The binder covered a mostly helical surface of YciE, a ferritin-like metal-binding protein from Edaphobacter. Glycines and aliphatic side chains lined the middle of this surface, with charged residues around them.

Target sequence: MSDPLVTYVNDHLGGARIAVELLEAMQDQHDDKNCRDLATVLLLAIQADDHTLRAIAEKIGTGPSAIKEVGGWIVEKAARLKLGHTGSTDFAMFESLELLAIGIHGKLCLWKALQVASRADSRLHGFDFDTLISRAQQQYDRVERNRLHLAQTVLMAR

The starting design was a 63-residue minibinder with two helices: SSSSSSLSSAEKRAELLRLFAEYFETLRRLIALVEEGADEEVKEATADALVDTLQAILDTVRS

A model of the two together, with the target as the first chain:
């Protein structure tokens, strides 16, 4: 591991896994239907971006077999993950949305950095970074709207 | 309590920072082990550690 572009991309692939697992937990185990619906919509969007990021990773130098094998190990072991129970407080939901917003902002940073790098690195050609940036911004804004709506109540009273 | 407390929130933030660092370090190690063709036992142990860390992140976020 000597190529900083490869390291940077692989770290973000790992971060995307955290976001997926968080969204699956929100989808399956939150009492609030609005929370479950938000998680469902975001999960589809983030999985599409994750497919694009994997294609980039394969093109810049992490071999397709290494990506596939690491992913296989994660999928195999993730079968034992114990998702939290429903009934989490609105405050816990507020904090989950904050973590998610931070992760999506990281993805936005990723796309912007890769767009700049693509000017000098042909391995990054063929990807529509403008659309990826716009989509990540929309995902972030949607999460923040929901998080800040909860802030109106969860930060006001004990 | 079901409401978060100042101790719970401070512990949660510190733990998440530690756990994220551990997660990314372990992920980089697993990638390296796969690329060098390490023994299956070593790769499996590293994958178990990665998922244990992911479980701890999820538990900490939802606690």
């Amino acid at each position: 591991m000597s190529d900083p572009l490869v390291t940077y991309v692989n770290d973000h692939l790992g971060g995307a896994r955290i976001a997926v697992e968080l969204l699956e937990a929100m989808q399956d185990q939150h009492d609030d239907k609005n929370c479950r619906d938000l998680a469902t919509v975001l999960l589809l969007a983030i999985q599409a971006d994750d497919h694009t990021l994997r294609a980039i990773a394969e093109k810049i130098g992490t071999g397709p077999s290494a990506i596939k094998e690491v992913g296989g190990w994660i999928v195999e072991k993730a079968a034992r993950l114990k998702l939290g129970h429903t009934g989490s407080t609105d405050f816990a939901m507020f904090e989950s949305l904050e973590l998610l917003a931070i992760g999506i902002h990281g993805k936005l940073c990723l796309w912007k950095a890769l767009q700049v790098a693509s000017r000098a690195d042909s391995r990054l050609h063929g990807f529509d970074f403008d659309t990826l940036i716009s989509r990540a911004q929309q995902q972030y804004d949607r999460v923040e709207r929901n998080r800040l709506h909860l802030a109106q109540t969860v930060l006001m009273a004990r | 309590s079901s409401s978060s407390s100042s101790l719970s929130s401070a512990e949660k933030r510190a733990e998440l920072l530690r756990l994220f660092a551990e997660y990314f370090e372990t992920l980089r190690r697993l990638i390296a082990l796969v690329e060098e063709g390490a023994d299956e036992e070593v790769k499996e142990a590293t994958a178990d550690a990665l998922v244990d860390t992911l479980q701890a992140i999820l538990d900490t976020v939802r606690s």

All structures and outcomes described here were computed, and none was measured experimentally. Each mutant was built on, and compared with, the best design up to that point, called the reference. Mutations always refer to the binder.

## Mutant 1: positions 27 and 54

Leu27→Tyr replaced a leucine that only grazed the target, and Leu54→Arg one that lay against target Ile18, Glu21 and Leu81. The mutant ranked far lower than the starting design and could not be docked with confidence. A charge in the largely nonpolar site of position 54 was a plausible cause, although the mutations were not separated.

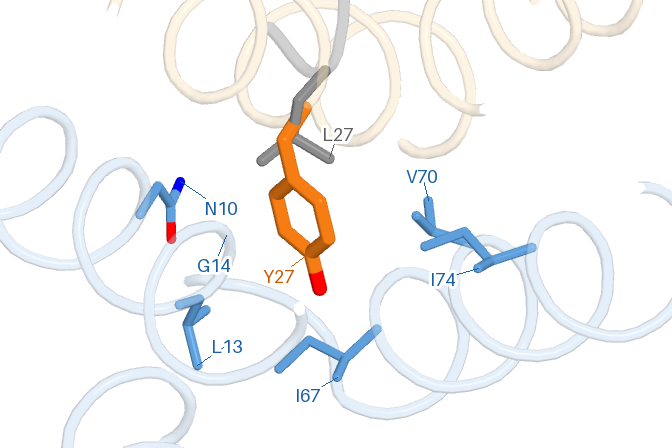
Leu27→Tyr near target Gly14, Val70 and Ile74, with the old side chain in gray, the new one in orange and target residues in blue. Only one of the repeated predictions is pictured each time, with dashes for its possible hydrogen bonds; the description keeps to bonds found in a majority of the models.

## Mutant 2: positions 40 and 43

Glu40→Gln removed a negative charge near target Glu69, while Lys43→Arg altered the residue that formed a salt bridge with Glu69 and leaned on target Trp73. This pair was expected to give a much weaker binder. No reliable complex emerged, and the original contacts did not explain such a loss from conservative changes.

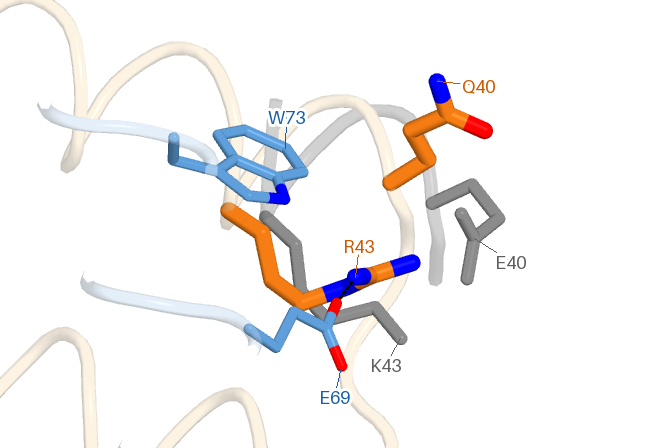
Lys43→Arg and Glu40→Gln beside target Glu69 and Trp73.

## Mutant 3: positions 51, 55 and 62

Val51→Ile, Gln55→Arg and Arg62→Lys were combined. Val51 had nestled among target Lys77, Ala78, Arg80 and Leu81, Gln55 had hydrogen-bonded to the target Lys82 backbone, and Arg62 had touched target Gly84. The design ranked far lower, and its placement was uncertain. Crowding at position 51, or an added positive charge beside a basic patch, may have been responsible.

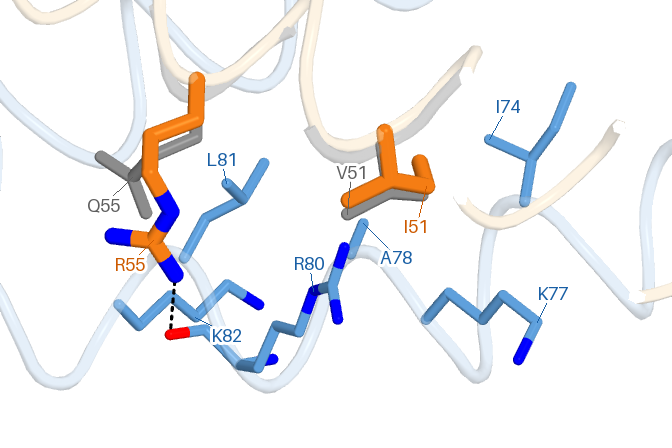
Val51→Ile and Gln55→Arg with target Lys77, Arg80, Leu81 and Lys82.

## Mutant 4: positions 55 and 61

Gln55→Ile replaced the glutamine contacting target Leu81 and Lys82, and Val61→Ala shortened the side chain resting on target Ser96. A weaker binder was predicted, with no dependable binding mode. Isoleucine cannot form side-chain hydrogen bonds and alanine offers little packing surface, so either could have contributed.

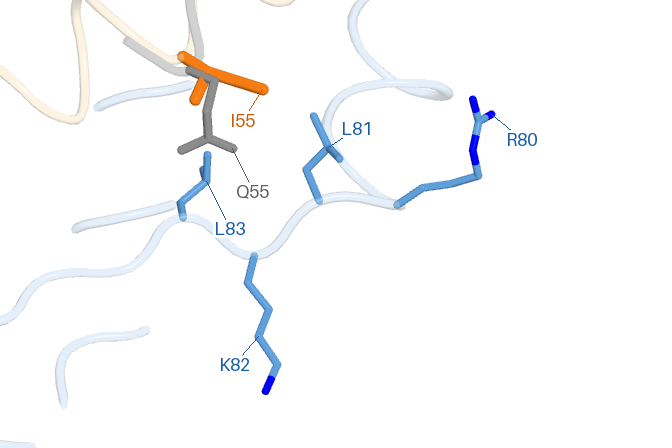
Gln55→Ile next to target Leu81 and Lys82.

## Mutant 5: positions 27, 44 and 50

Leu27→Tyr was paired this time with Glu44→Ser and Leu50→Ile. Leu27 had scarcely reached the target, Glu44 had touched target Trp73 and formed a salt bridge with Lys77, and Leu50 had met target Ile74. The mutant ranked higher and became the reference.

Tyr27 packed against target Leu13, Gly14 and Val70. Ser44 stayed on Trp73 and hydrogen-bonded to Lys77, and Ile50 retained Ile74. The aromatic ring probably filled space left open over the glycine, though credit could not be assigned to it alone. Its acceptance here pointed to Arg54 as the liability in mutant 1.

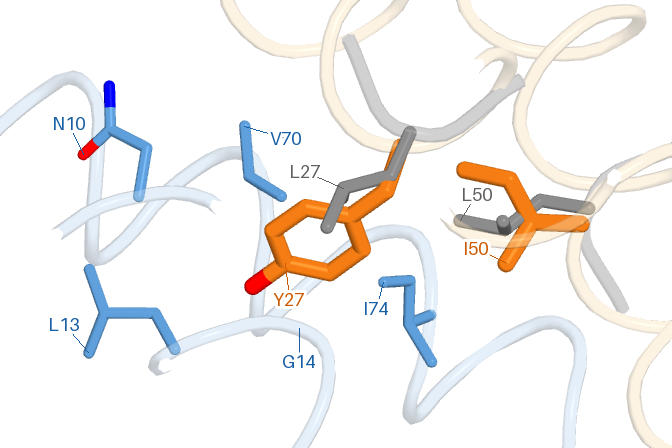
Leu27→Tyr and Leu50→Ile with target Leu13, Gly14, Val70 and Ile74.

## Mutant 6: positions 27, 40 and 48

Tyr27→Gln removed the ring over target Gly14, Glu40→Leu removed the charge near target Glu69, and Asp48→Glu lengthened the acid paired with target Lys77 and Arg80. The result ranked far lower and yielded no trustworthy complex. Lost nonpolar packing at position 27 and displaced salt bridges at 48 were both possible reasons.

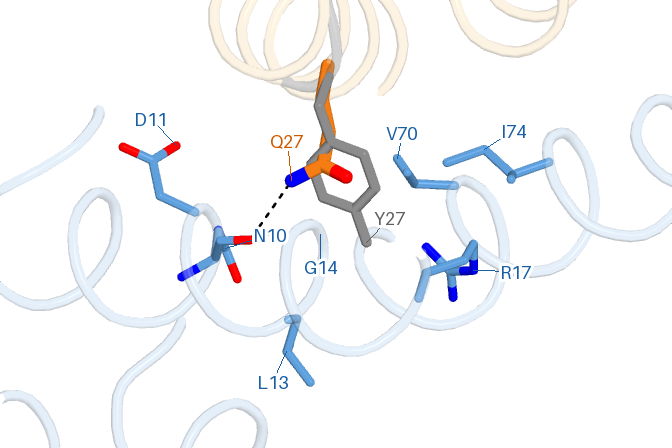
Tyr27→Gln among target Leu13, Gly14, Val70 and Ile74.

## Mutant 7: positions 43 and 54

Lys43→Phe replaced the partner of target Glu69 and Trp73, and Leu54→Tyr the leucine against target Ile18 and Glu21. The mutant was expected to be a much weaker binder and was not placed reliably. Phenylalanine could not keep the salt bridge, and tyrosine, like arginine earlier, may have been too large for position 54.

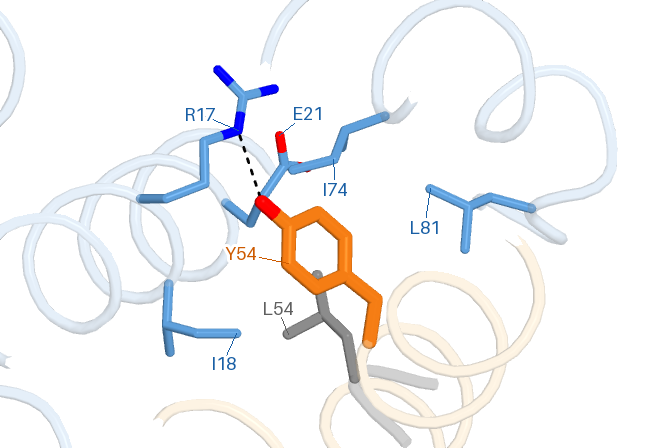
Leu54→Tyr near target Ile18, Glu21 and Leu81.

## Mutant 8: positions 40, 55 and 61

Glu40→Pro, Gln55→Glu and Val61→Leu changed residues lying, respectively, by target Glu69, by Leu81 and Lys82, and on Ser96. The ranking hardly moved, and the reference was kept. Pro40 brushed target Trp73, Glu55 held Leu81 but lost the hydrogen bond to Lys82, and Leu61 shifted to target Leu99. Relief of charge repulsion at position 40 may have offset the lost bond.

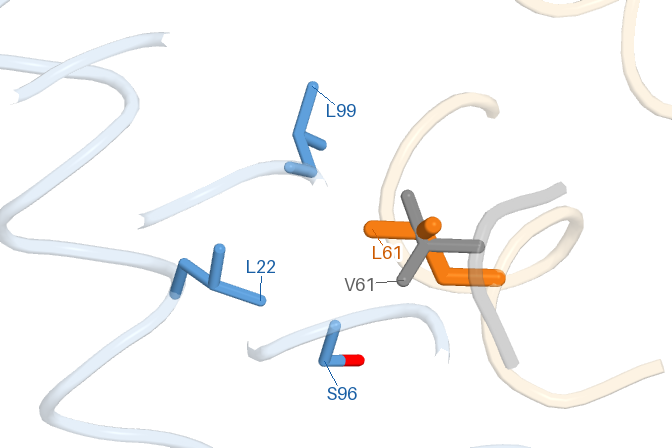
Val61→Leu with target Leu22, Ser96 and Leu99.

## Mutant 9: positions 51 and 58

Val51→His altered the contact with target Lys77, Ala78 and Leu81, and Leu58→His the contact with target Leu22. The double mutant ranked far below the reference, without a credible docked structure. Polar rings were probably ill suited to one or both of these mainly aliphatic sites.

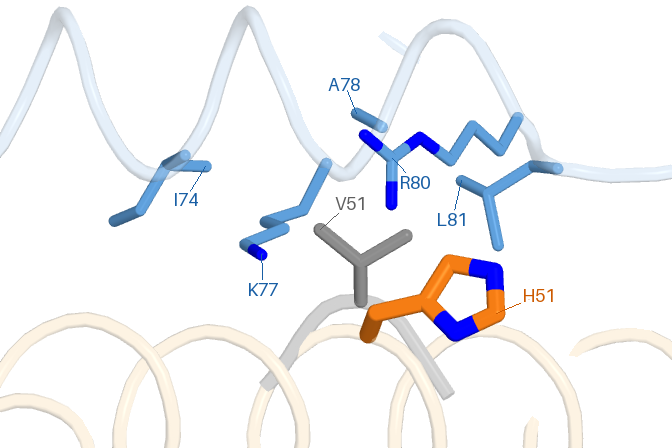
Val51→His among target Lys77, Ala78 and Leu81.

## Mutant 10: positions 13, 28 and 48

Arg13→Ile changed a residue with no persistent target contact. Arg28→Pro and Asp48→Asn changed salt-bridge partners, the first of target Asp11 and the second of target Lys77 and Arg80. This design was expected to be a weaker binder. Pro28 hardly reached Asp11, while Asn48 still touched Lys77 and hydrogen-bonded to Arg80. The missing charge pairs, or proline strain in the helix, likely outweighed new packing elsewhere.

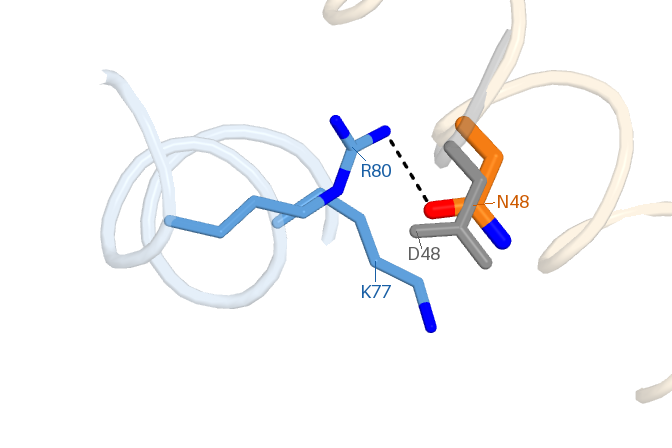
Asp48→Asn beside target Lys77 and Arg80.

## Mutant 11: positions 2, 31 and 54

Ser2→Asn lay outside the interface, Ile31→Val trimmed a residue on target Asn10 and Val70, and Leu54→Ile reshaped one on target Ile18 and Glu21. The mutant ranked higher, and all three mutations were carried forward. Val31 kept only Val70, Ile54 moved onto target Leu81, and binder Leu30 gained target Ile74. These modest changes in shape may have let the helices settle better while remaining nonpolar.

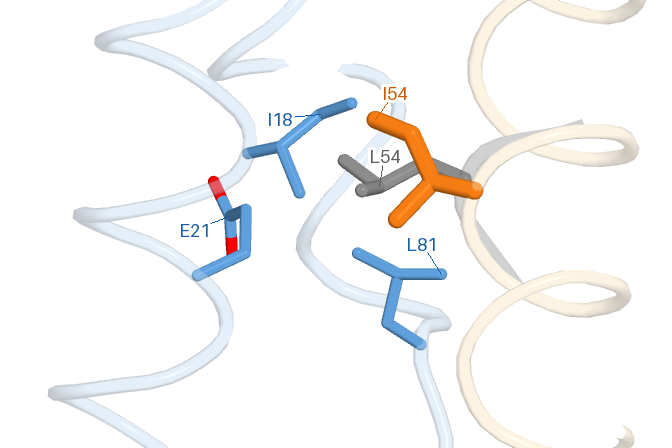
Leu54→Ile with target Ile18, Glu21 and Leu81.

## Mutant 12: positions 24, 30 and 62

Phe24→Lys replaced the ring over target Gly14 and Gly15, Leu30→Ala cut back a residue on target Val70 and Ile74, and Arg62→Lys changed one skimming the target loop at Lys82. A much weaker binder was predicted. Lys24 turned to target Asp11, Ala30 traded Ile74 for Trp73, and Lys62 remained marginal. Binder Tyr23 also lost its hydrogen bond to Gly14. Uncovering the glycines and thinning the nonpolar core probably loosened the first helix's hold.

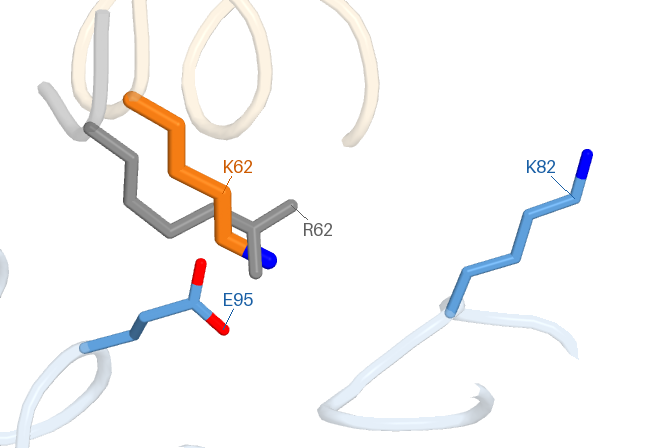
Arg62→Lys with target Lys82 and Glu95, the old binder superimposed on the new pose.

## Mutant 13: positions 50 and 51

Ile50→Glu replaced a partner of target Ile74, and Val51→Met lengthened the side chain between target Lys77 and Leu81. The design ranked far lower. Glu50 made no lasting contact and binder Leu30 lost Ile74, although Met51 now reached it. A carboxylate beside this hydrophobic patch seemed the likelier cause, but methionine's bulk could not be excluded.

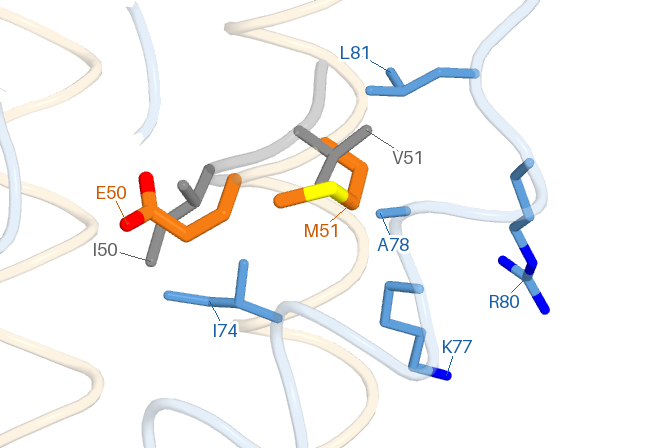
Val51→Met and Ile50→Glu near target Ile74, Lys77, Ala78 and Leu81.

## Mutant 14: positions 58, 61 and 62

Leu58→Trp, Val61→Arg and Arg62→Asp remodelled the C-terminal end, where the old residues had touched target Leu22, Ser96 and, faintly, the Lys82 loop. The mutant ranked about level with the reference and was not adopted. Trp58 covered target Leu22, Ala25 and Leu83 and hydrogen-bonded to the Leu83 backbone, while Arg61 bonded to Ser96. Extra contacts at this edge apparently brought no net benefit.

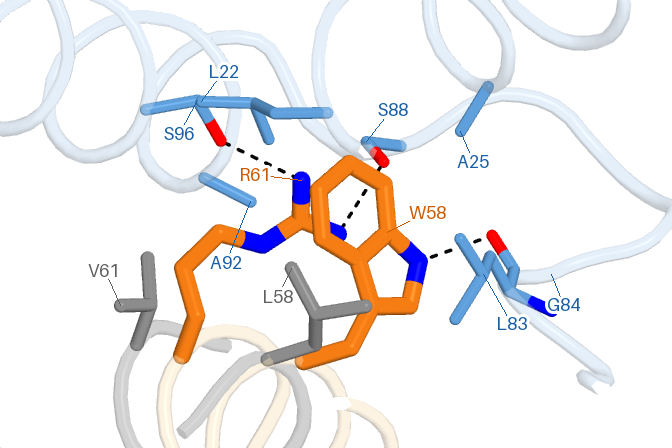
Leu58→Trp and Val61→Arg with target Leu22, Ala25, Leu83, Ala92 and Ser96.

## Mutant 15: positions 21 and 25

Ala21→Asp and Glu25→Pro changed first-helix residues that had no regular contact with the target. The mutant was expected to be a stronger binder and became the reference. Neither new residue engaged the target, but binder Ser9 gained a hydrogen bond to target Glu95, and binder Ile57 and Val61 met target Ile18 and Leu99, respectively. The effect was presumably indirect, perhaps through a proline-induced bend in the helix.

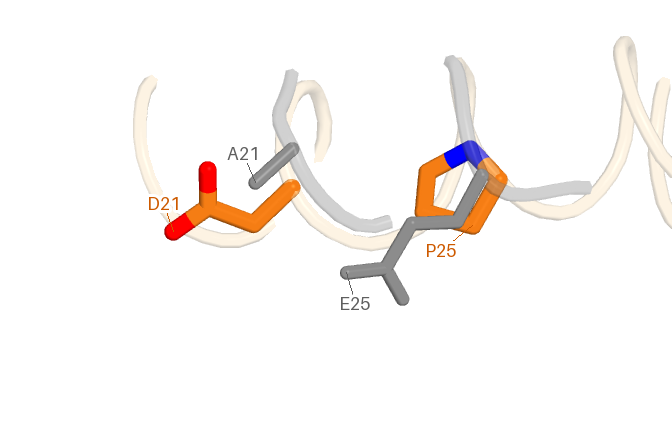
Ala21→Asp and Glu25→Pro, with no target residue near enough to be drawn.

## Mutant 16: positions 35, 42 and 45

Glu35→Ala shortened a residue that grazed target Thr62 and Ala66, while Val42→Glu and Ala45→Arg changed residues outside the interface. The ranking was essentially unchanged, and the reference stood. None of the new side chains contacted the target consistently, which suggested that these positions mattered little.

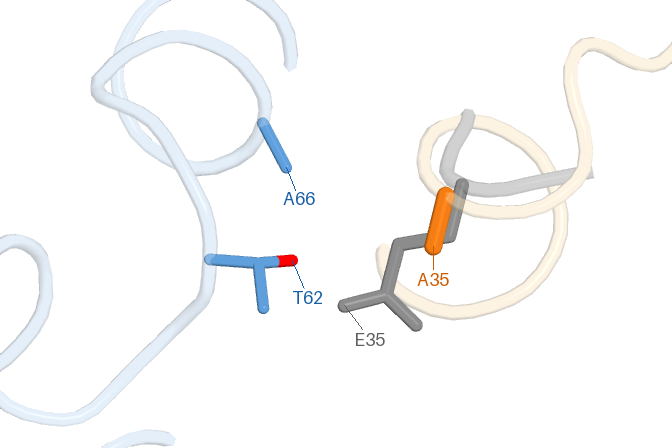
Glu35→Ala near target Thr62 and Ala66.

## What the predictions favored

Mutant 15 was the best design overall, ranking far higher than the start, with a confidently predicted interface. It carried Ser2→Asn, Ala21→Asp, Glu25→Pro, Leu27→Tyr, Ile31→Val, Glu44→Ser, Leu50→Ile and Leu54→Ile.

Final sequence: SNSSSSLSSAEKRAELLRLFDEYFPTYRRLVALVEEGADEEVKSATADAIVDTIQAILDTVRS

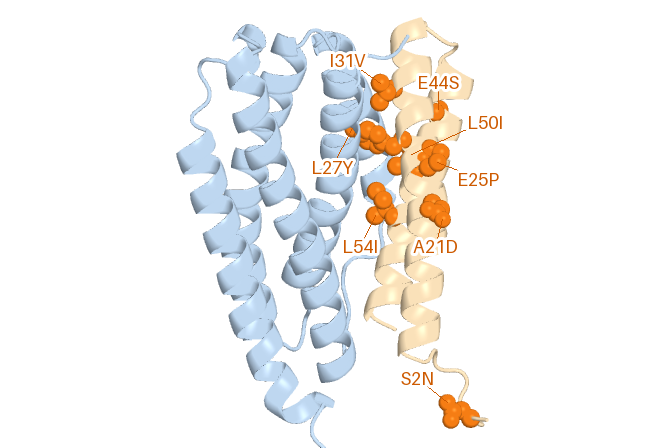
The final complex, with the target in pale blue, the binder in pale orange and side chains that differ from the start as orange spheres.

The predictions favored aromatic rings at binder positions 23, 24 and 27 over the target's Gly14 patch, with Phe20 against target Ile18 and Leu99. Aliphatic side chains suited positions 30, 31, 34 and 50 around target Val70 and Ile74, and compact branched ones suited 51 and 54 by target Leu81. Around this core, binder Lys12, Arg28, Lys43 and Asp48 complemented target Glu95, Asp11, Glu69 and Lys77, respectively, and Gln55 bonded to the target Lys82 backbone.

Because mutations came in groups, individual preferences remained inferences. The predictions tolerated larger side chains at positions 58 and 61, but argued against placing charged or polar residues in the core, enlarging 51 or 54, removing the rings over the glycines, and disturbing the flanking salt bridges at 28, 43 and 48.